# Nanobody substitutions at the surface of a PIN domain protein

The target is a PIN domain-containing protein from Eubacteriales, and the sequence used may represent a single domain of it. The binding site combines a helical face with a neighboring strand and the loop that follows it. The binder is a 118-residue nanobody, numbered sequentially rather than by an antibody convention.

Target sequence: MRVTVDTNVLISALGWNGAEAAVLEMVLDCSLDLCISTQILSEFYRVVQYPKLGFTDEEIDGFIGRLLPKAILLTPSKKINAVEADPDDDKIIECAVEGKSSYIITGDKHLLQLCEYEGIGILKASEFLQIISSNNKL

Starting nanobody: QVQLVESGGGLVQPGGSLRLSCVDSRSGVRLLLMNWYRQAPGKERELVAALFDDGVTYYADSVKGRFTISRDNAKNTVYLQMRDLKPEDTAVYYCNLLSDSDGIGGPWGQGTQVTVSS

Co-folded model of the target and the binder:
């Protein structure tokens, strides 16, 4: 199963022990495939270095060094105009479409309001974990 | 089809320097992410350095301050300048170049051996 995550999900997974971290642990143990574009990766690496977030270089670079070798790297070529309120959210959809992701995992309300795009489910990390738990029971 | 050719490896003493080259034979592509990986015998492949098209760079902790990634667009070449080489740097080095036309992933080179030994 392939998923796409936004920048804030990556930051949350690095910094906090919550649902976002649980999703990324599935990527690191190879039970879940992550599609990430060069645009999303570049934005994450810039933002995560902001001093107000308080991450050390060792934490950031350790996360990158573990994640990238296991991620499916993408360079999406198709432009998508799906989010009127924030065109930057279209980058997340572009990555998910190019990667053929089953889900987009995000906390962004504009993306979540779409509910889905071309068969790609859009949901929070906690909701994704609930779906995976329910499917394993079935 | 499209091939990347790594070169510049070899045997070097500790403290020495090498510059690796990765020549991209594709024409008309714009590189968006340029990676160098390495793999030592019996170890997993690891990311050593990355260069984004906006100039942002990543370096593994083990090589920070010693290695520099760069590109020369006129030559379609990506470089890894390695200084102050250590025995722990001994590995096969691979380039991976993602262009605006690749979609998923990009081509890999065949690798170039770097051996650091006294």
């Amino acid at each position: 199963m392939r998923v796409t995550v936004d920048t804030n999900v990556l930051i949350s997974a690095l910094g906090w022990n919550g649902a976002e971290a649980a999703v990324l642990e599935m990527v690191l143990d190879c039970s879940l495939d992550l599609c990430i574009s060069t645009q999303i990766l570049s934005e994450f690496y810039r933002v995560v270095q902001y001093p107000k977030l308080g991450f050390t270089d060792e934490e950031i670079d350790g996360f990158i060094g573990r994640l990238l070798p296991k991620a499916i790297l993408l360079t999406p070529s198709k432009k998508i105009n799906a989010v009127e309120a924030d065109p930057d959210d279209d980058k997340i959809i572009e990555c998910a479409v190019e990667g053929k992701s089953s889900y987009i995992i995000t906390g962004d309300k504009h993306l979540l309001q779409l509910c889905e795009y071309e068969g790609i489910g859009i949901l929070k990390a906690s909701e994704f974990l609930q779906i995976i738990s329910s499917n394993n029971k079935l | 089809q499209v091939q990347l050719v790594e070169s510049g490896g070899g045997l070097v003493q500790p403290g020495g320097s090498l510059r690796l080259s990765c020549v991209d034979s594709r024409s008309g592509v714009r590189l968006l992410l340029m990676n160098w990986y390495r793999q030592a015998p019996g170890k997993e492949r690891e990311l050593v350095a990355a260069l984004f098209d906006d100039g942002v760079t990543y370096y593994a902790d083990s090589v920070k301050g010693r290695f520099t990634i760069s590109r020369d667009n006129a030559k379609n070449t990506v470089y890894l300048q390695m200084r102050d080489l250590k025995p722990e740097d001994t590995a096969v080095y691979y380039c991976n170049l993602l262009s605006d036309s690749d979609g998923i992933g990009g081509p890999w080179g065949q690798g170039t051996q770097v051996t650091v030994s006294s």

All structures and outcomes here are computed, so each verdict reflects a prediction and not an experiment.

In the starting complex, the binder's CDR2 lies against target Leu41, Ser42, Tyr45 and Arg46, while CDR3 forms backbone hydrogen bonds with target Leu73 and Thr75. Each mutant is built on, and compared with, the best design so far, called the baseline.

## CDR3 and CDR1 around the target strand

The first mutant combines G103N and G105R in CDR3, where the glycines pair their backbones with target Thr75 and Leu73, respectively. It underperforms in silico. Both pairings survive, Asn103 adds a hydrogen bond to target Glu98, and Arg105 adds one to the backbone of target Leu68. However, binder Ser99 loses its bond to Thr75, and binder Ile104 leaves target Leu74. The added side chains may distort the loop, although neither can be blamed individually.

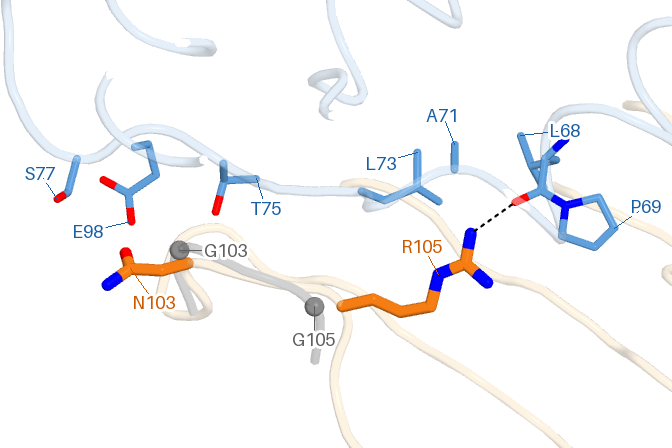
G103N and G105R near target Leu68, Leu73, Thr75 and Glu98, with old side chains in gray, new ones in orange and target residues in blue. The close-ups each come from a single predicted structure, whose polar contacts are dashed; only those that persist from model to model count as bonds in the text.

L33G and I104Y together alter a CDR1 leucine resting on target Thr38 and a CDR3 isoleucine touching target Leu74 and Glu98. The pair is predicted to be severely damaging, and no reliable binding geometry emerges. Glycine may leave a cavity, tyrosine may crowd the strand, or both.

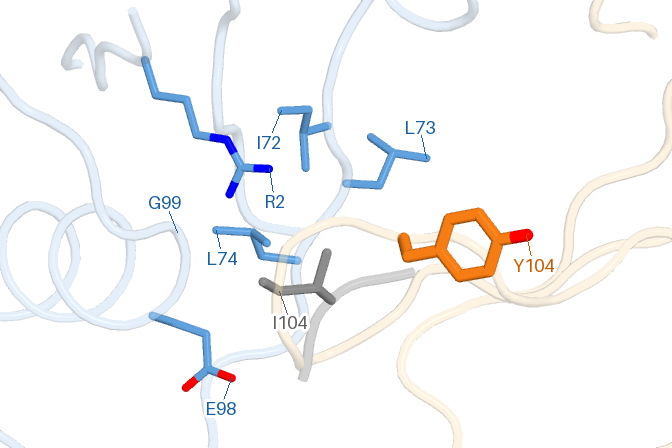
I104Y, overlaid on the baseline pose, near target Arg2, Ile72, Leu74 and Glu98.

L98F enlarges a CDR3 residue in contact with target Leu73 and Thr75. The substitution is predicted to be tolerated, with no clear gain, so the baseline keeps leucine. Phe98 retains Leu73 and exchanges Thr75 for target Thr38, while CDR2 contacts shift around target Tyr45. There appears to be room for a ring, but little reward for it.

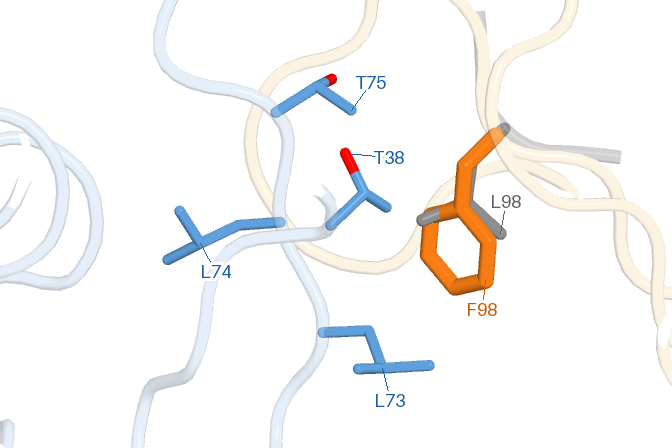
L98F beside target Thr38, Leu73, Leu74 and Thr75.

D102L replaces a CDR3 aspartate that only grazes target Thr75. By the model, this mutant is far less likely to bind, and its placement is uncertain. So slight a contact does not explain the result. The aspartate may instead support the loop's shape or suit a position exposed to water.

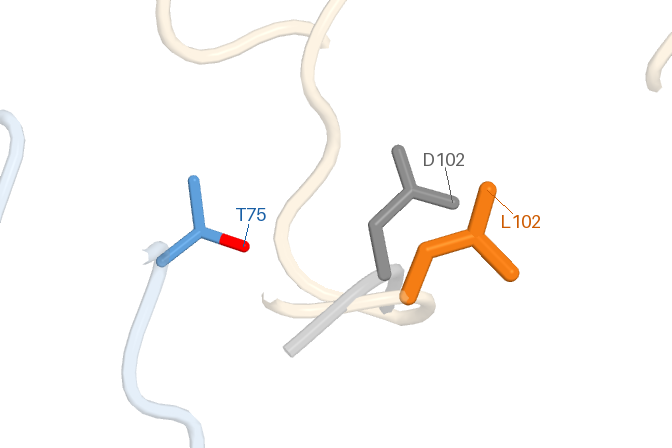
D102L near target Thr75, superimposed on the baseline pose.

## CDR2 against the helical face

Binder Phe52 lies against target Leu41 and Ser42, and F52L exchanges its ring for a smaller aliphatic group. This is expected to reduce affinity, and the mutant cannot be docked with confidence. Hydrophobicity alone seems insufficient, perhaps because leucine covers less of the helix than a flat ring does.

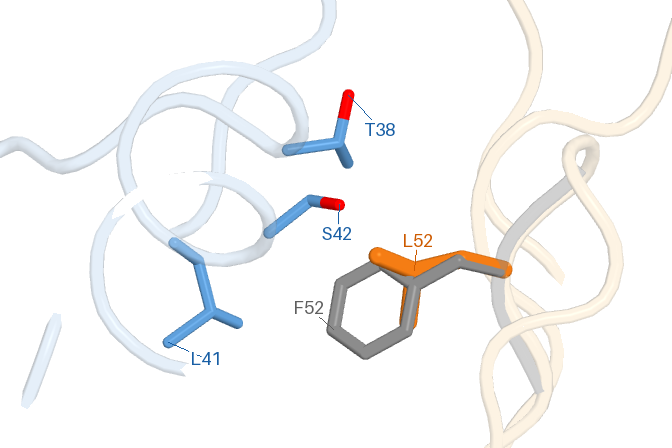
F52L, overlaid on the baseline pose, with target Thr38, Leu41 and Ser42.

F52S puts a small polar residue at the same contact with Leu41 and Ser42. The substitution is computed to be strongly unfavorable, again without a dependable pose. Serine gives up both bulk and nonpolar surface, which plausibly makes it more costly than leucine.

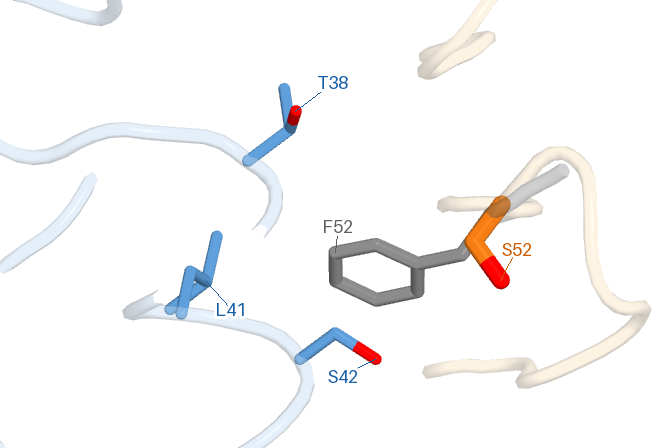
F52S near target Thr38, Leu41 and Ser42, placed on the baseline pose.

## The CDR3 loop beside target Thr75

S99D and G103P jointly change two binder residues that make backbone hydrogen bonds with target Thr75. The mutant underperforms by a wide margin in silico, and its interface is unresolved. Proline lacks an amide hydrogen and restricts the backbone, while aspartate adds negative charge to an already acidic loop. Either could be responsible.

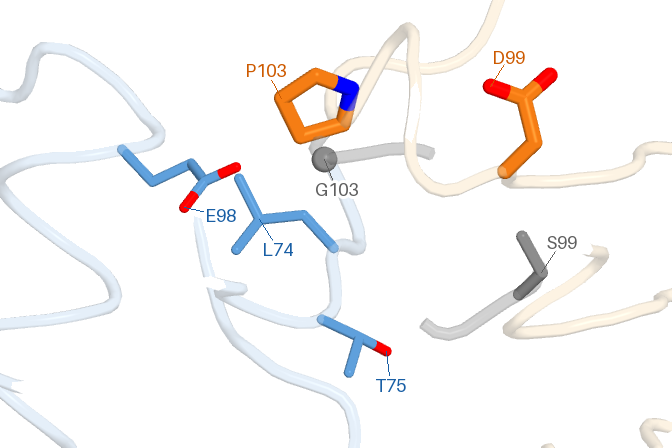
S99D and G103P with target Leu74, Thr75 and Glu98.

S99R alters binder Ser99 alone, the residue with a backbone hydrogen bond to Thr75. Predicted affinity is essentially unchanged, and the substitution is not retained. Arg99 keeps that bond, and binder Leu32 and Leu98 gain contact with target Thr38. The arginine side chain probably points away from the target, where its length and charge matter little.

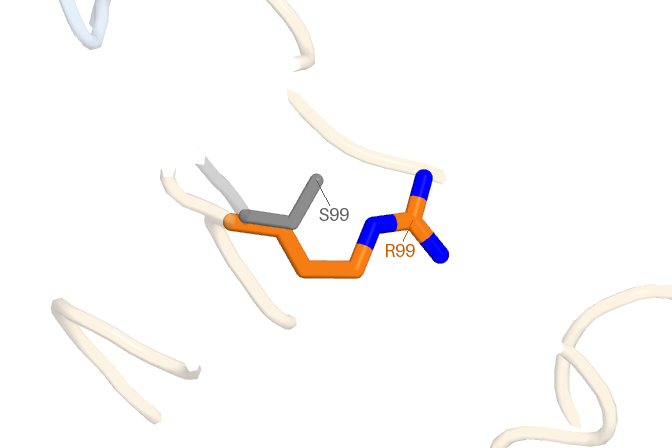
S99R, with no target residue close enough to be drawn.

I104L swaps the isoleucine touching target Leu74 and Glu98 for its isomer. The model finds this mutant less likely to bind. Leu104 keeps Leu74 but not Glu98, and binder Gly103 loses a hydrogen bond to Thr75, despite small packing gains elsewhere. The different branching may unsettle the loop without supplying a new interaction of its own.

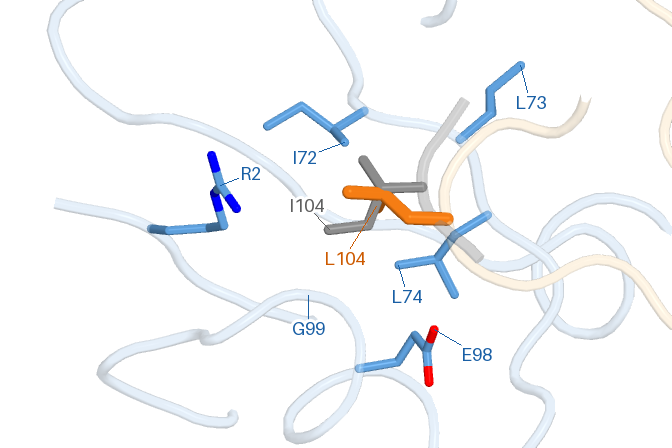
I104L among target Arg2, Ile72, Leu74 and Glu98.

## CDR1 and CDR2 along the target helix

F52P returns to the binder phenylalanine that covers target Leu41 and Ser42. It is predicted to be highly damaging and yields no trustworthy complex. Proline removes the aromatic surface and may also bend the CDR2 backbone. All three replacements are consistent with a need for a large ring here.

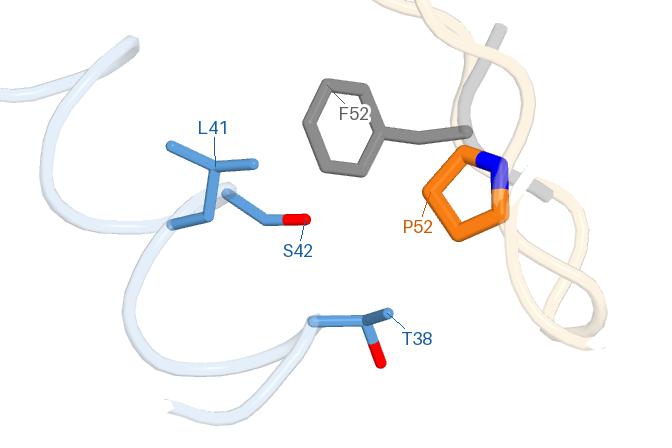
F52P beside target Thr38, Leu41 and Ser42.

L33A shortens the CDR1 leucine that meets target Thr38. A large reduction in affinity is expected, and the model settles on no clear orientation. This single substitution shows that Leu33 matters in its own right, probably by filling space between the proteins. Its removal could therefore account for the earlier L33G and I104Y result, leaving the effect of tyrosine unknown.

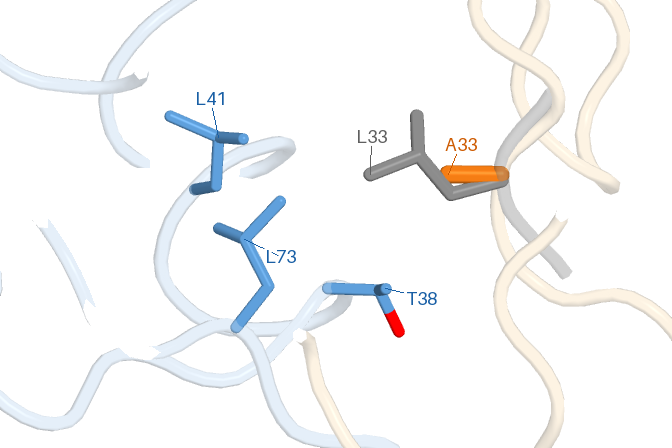
L33A, superimposed on the baseline pose, near target Thr38, Leu41 and Leu73.

T57M and S99L combine changes to a CDR2 threonine in marginal contact with target Tyr45 and the CDR3 serine bonded to target Thr75. The combination is computed to be very unfavorable, and its binding mode is uncertain. The contacts offer no clear explanation. Position 99 accepts arginine, so size alone is an unlikely cause there, but neither substitution is tested separately.

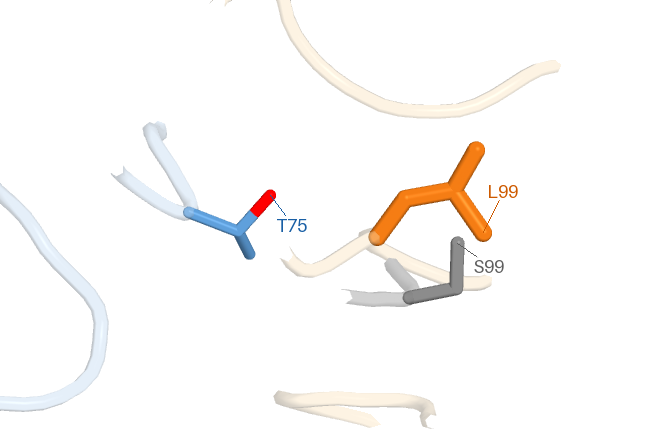
S99L near target Thr75, overlaid on the baseline pose.

V56I and T57I alter adjacent CDR2 residues, the valine resting on target Tyr45 and the threonine just brushing it. This mutant outperforms in silico and becomes the baseline. Ile56 still lies against Tyr45, and Ile57 remains peripheral, so the contacts do not account for the gain. Both residues stay β-branched while becoming more hydrophobic, which may improve the fit or steady the loop. Their separate contributions are unknown.

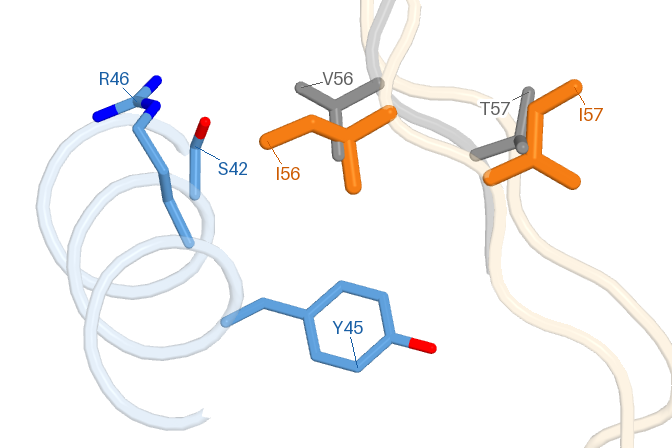
V56I and T57I beside target Ser42, Tyr45 and Arg46.

## CDR3 along the target strand

On this baseline, I104E introduces a negative charge in place of the isoleucine touching target Leu74 and Glu98. It is predicted to be advantageous and is carried forward. Glu104 forms a salt bridge with target Arg2, while its side chain lies against target Ile72 and Leu74. Like leucine, it gives up the Glu98 contact, but it also pairs with a positive charge, which is the likely source of the benefit.

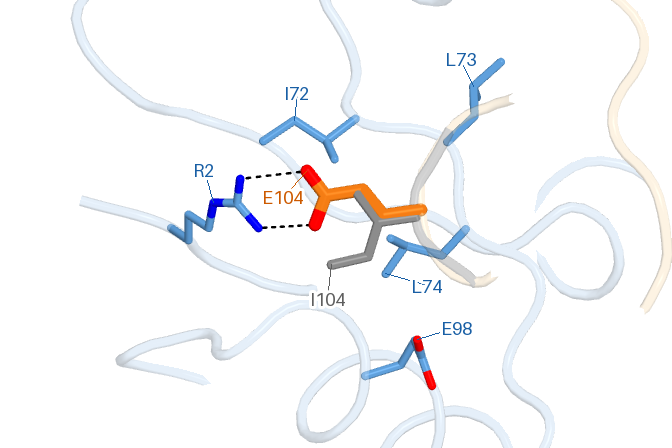
I104E among target Arg2, Ile72, Leu74 and Glu98.

L98I changes the branching of the binder leucine that contacts target Leu73 and Thr75. The substitution is expected to enhance affinity and joins the baseline. Ile98 itself retains only Leu73, but binder Leu33 gains target Leu68, binder Leu47 gains target Pro69, and binder Ile57 forms a backbone hydrogen bond with target Tyr45. A salt bridge from binder Glu44 to target Lys70 is lost, as is a hydrogen bond from binder Tyr58 to the backbone of target Asp61. Isoleucine may let the whole nanobody seat more favorably, an effect not achieved with phenylalanine.

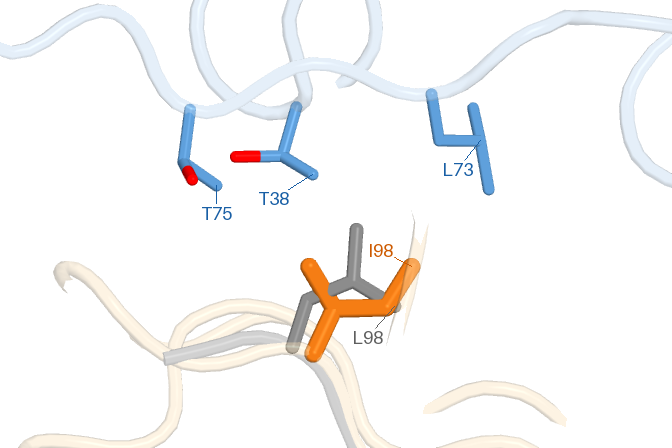
L98I near target Thr38, Leu73 and Thr75.

D102A trims the CDR3 aspartate at the fringe of target Thr75. The mutant is computed to be unfavorable and is set aside. Ala102 touches target Ser77, binder Ile98 reaches target Thr38, and binder Gly103 gains a backbone hydrogen bond with target Glu98. Meanwhile, binder Leu32, Leu33 and Leu47 lose contact with target Thr75, Leu68 and Pro69, respectively. Together with D102L, this suggests that the aspartate helps position the loop despite its minimal direct contact.

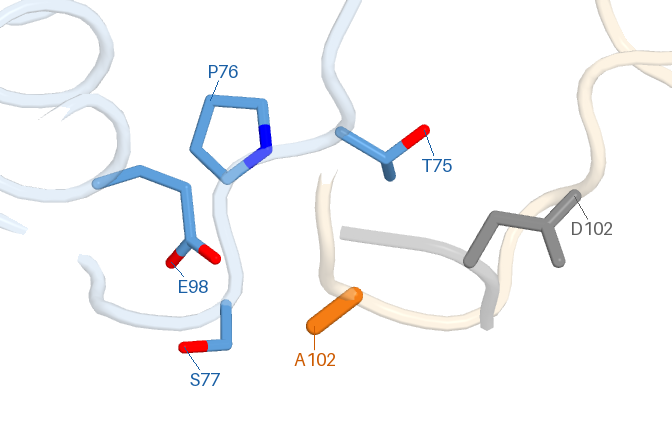
D102A near target Thr75, Pro76, Ser77 and Glu98, with the baseline binder overlaid on the mutant's pose.

## The resulting complex

The best design carries V56I, T57I, L98I and I104E. By the model, it is far more likely to bind than the starting nanobody, and its interface is predicted with confidence.

Best design: QVQLVESGGGLVQPGGSLRLSCVDSRSGVRLLLMNWYRQAPGKERELVAALFDDGIIYYADSVKGRFTISRDNAKNTVYLQMRDLKPEDTAVYYCNLISDSDGEGGPWGQGTQVTVSS

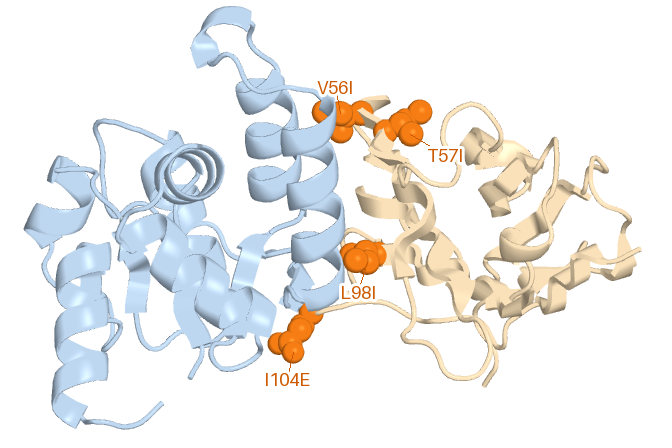
The whole complex, with the target in pale blue, the binder in pale orange and side chains that differ from the start as orange spheres.

## What the target asks of a binder

On the helical face, the predictions favor an aromatic residue at binder position 52, covering target Leu41, Ser42 and Tyr45, and a full-sized hydrophobic residue such as leucine at 33, against target Thr38 and Leu68. Isoleucines at 56 and 57 are favored as a pair beside Tyr45. The model also pairs binder Asp54 with target Ser42 and Arg46, lays binder Tyr58 across the helices, and bridges binder Lys64 to target Asp61, although these positions are not varied.

Along the strand, the predictions favor a CDR3 that keeps its backbone hydrogen bonds to target Leu73 and Thr75, with glycines at binder positions 103 and 105 as the safest choice. Isoleucine is preferred at 98, glutamate at 104 to reach target Arg2, and aspartate at 102. Position 99 accepts serine or arginine.

The changes to avoid, according to the predictions, are shrinking Leu33, removing the ring of Phe52, making position 102 nonpolar and placing leucine at 104. Replacing the CDR3 glycines also warrants caution, though that evidence comes only from double mutants.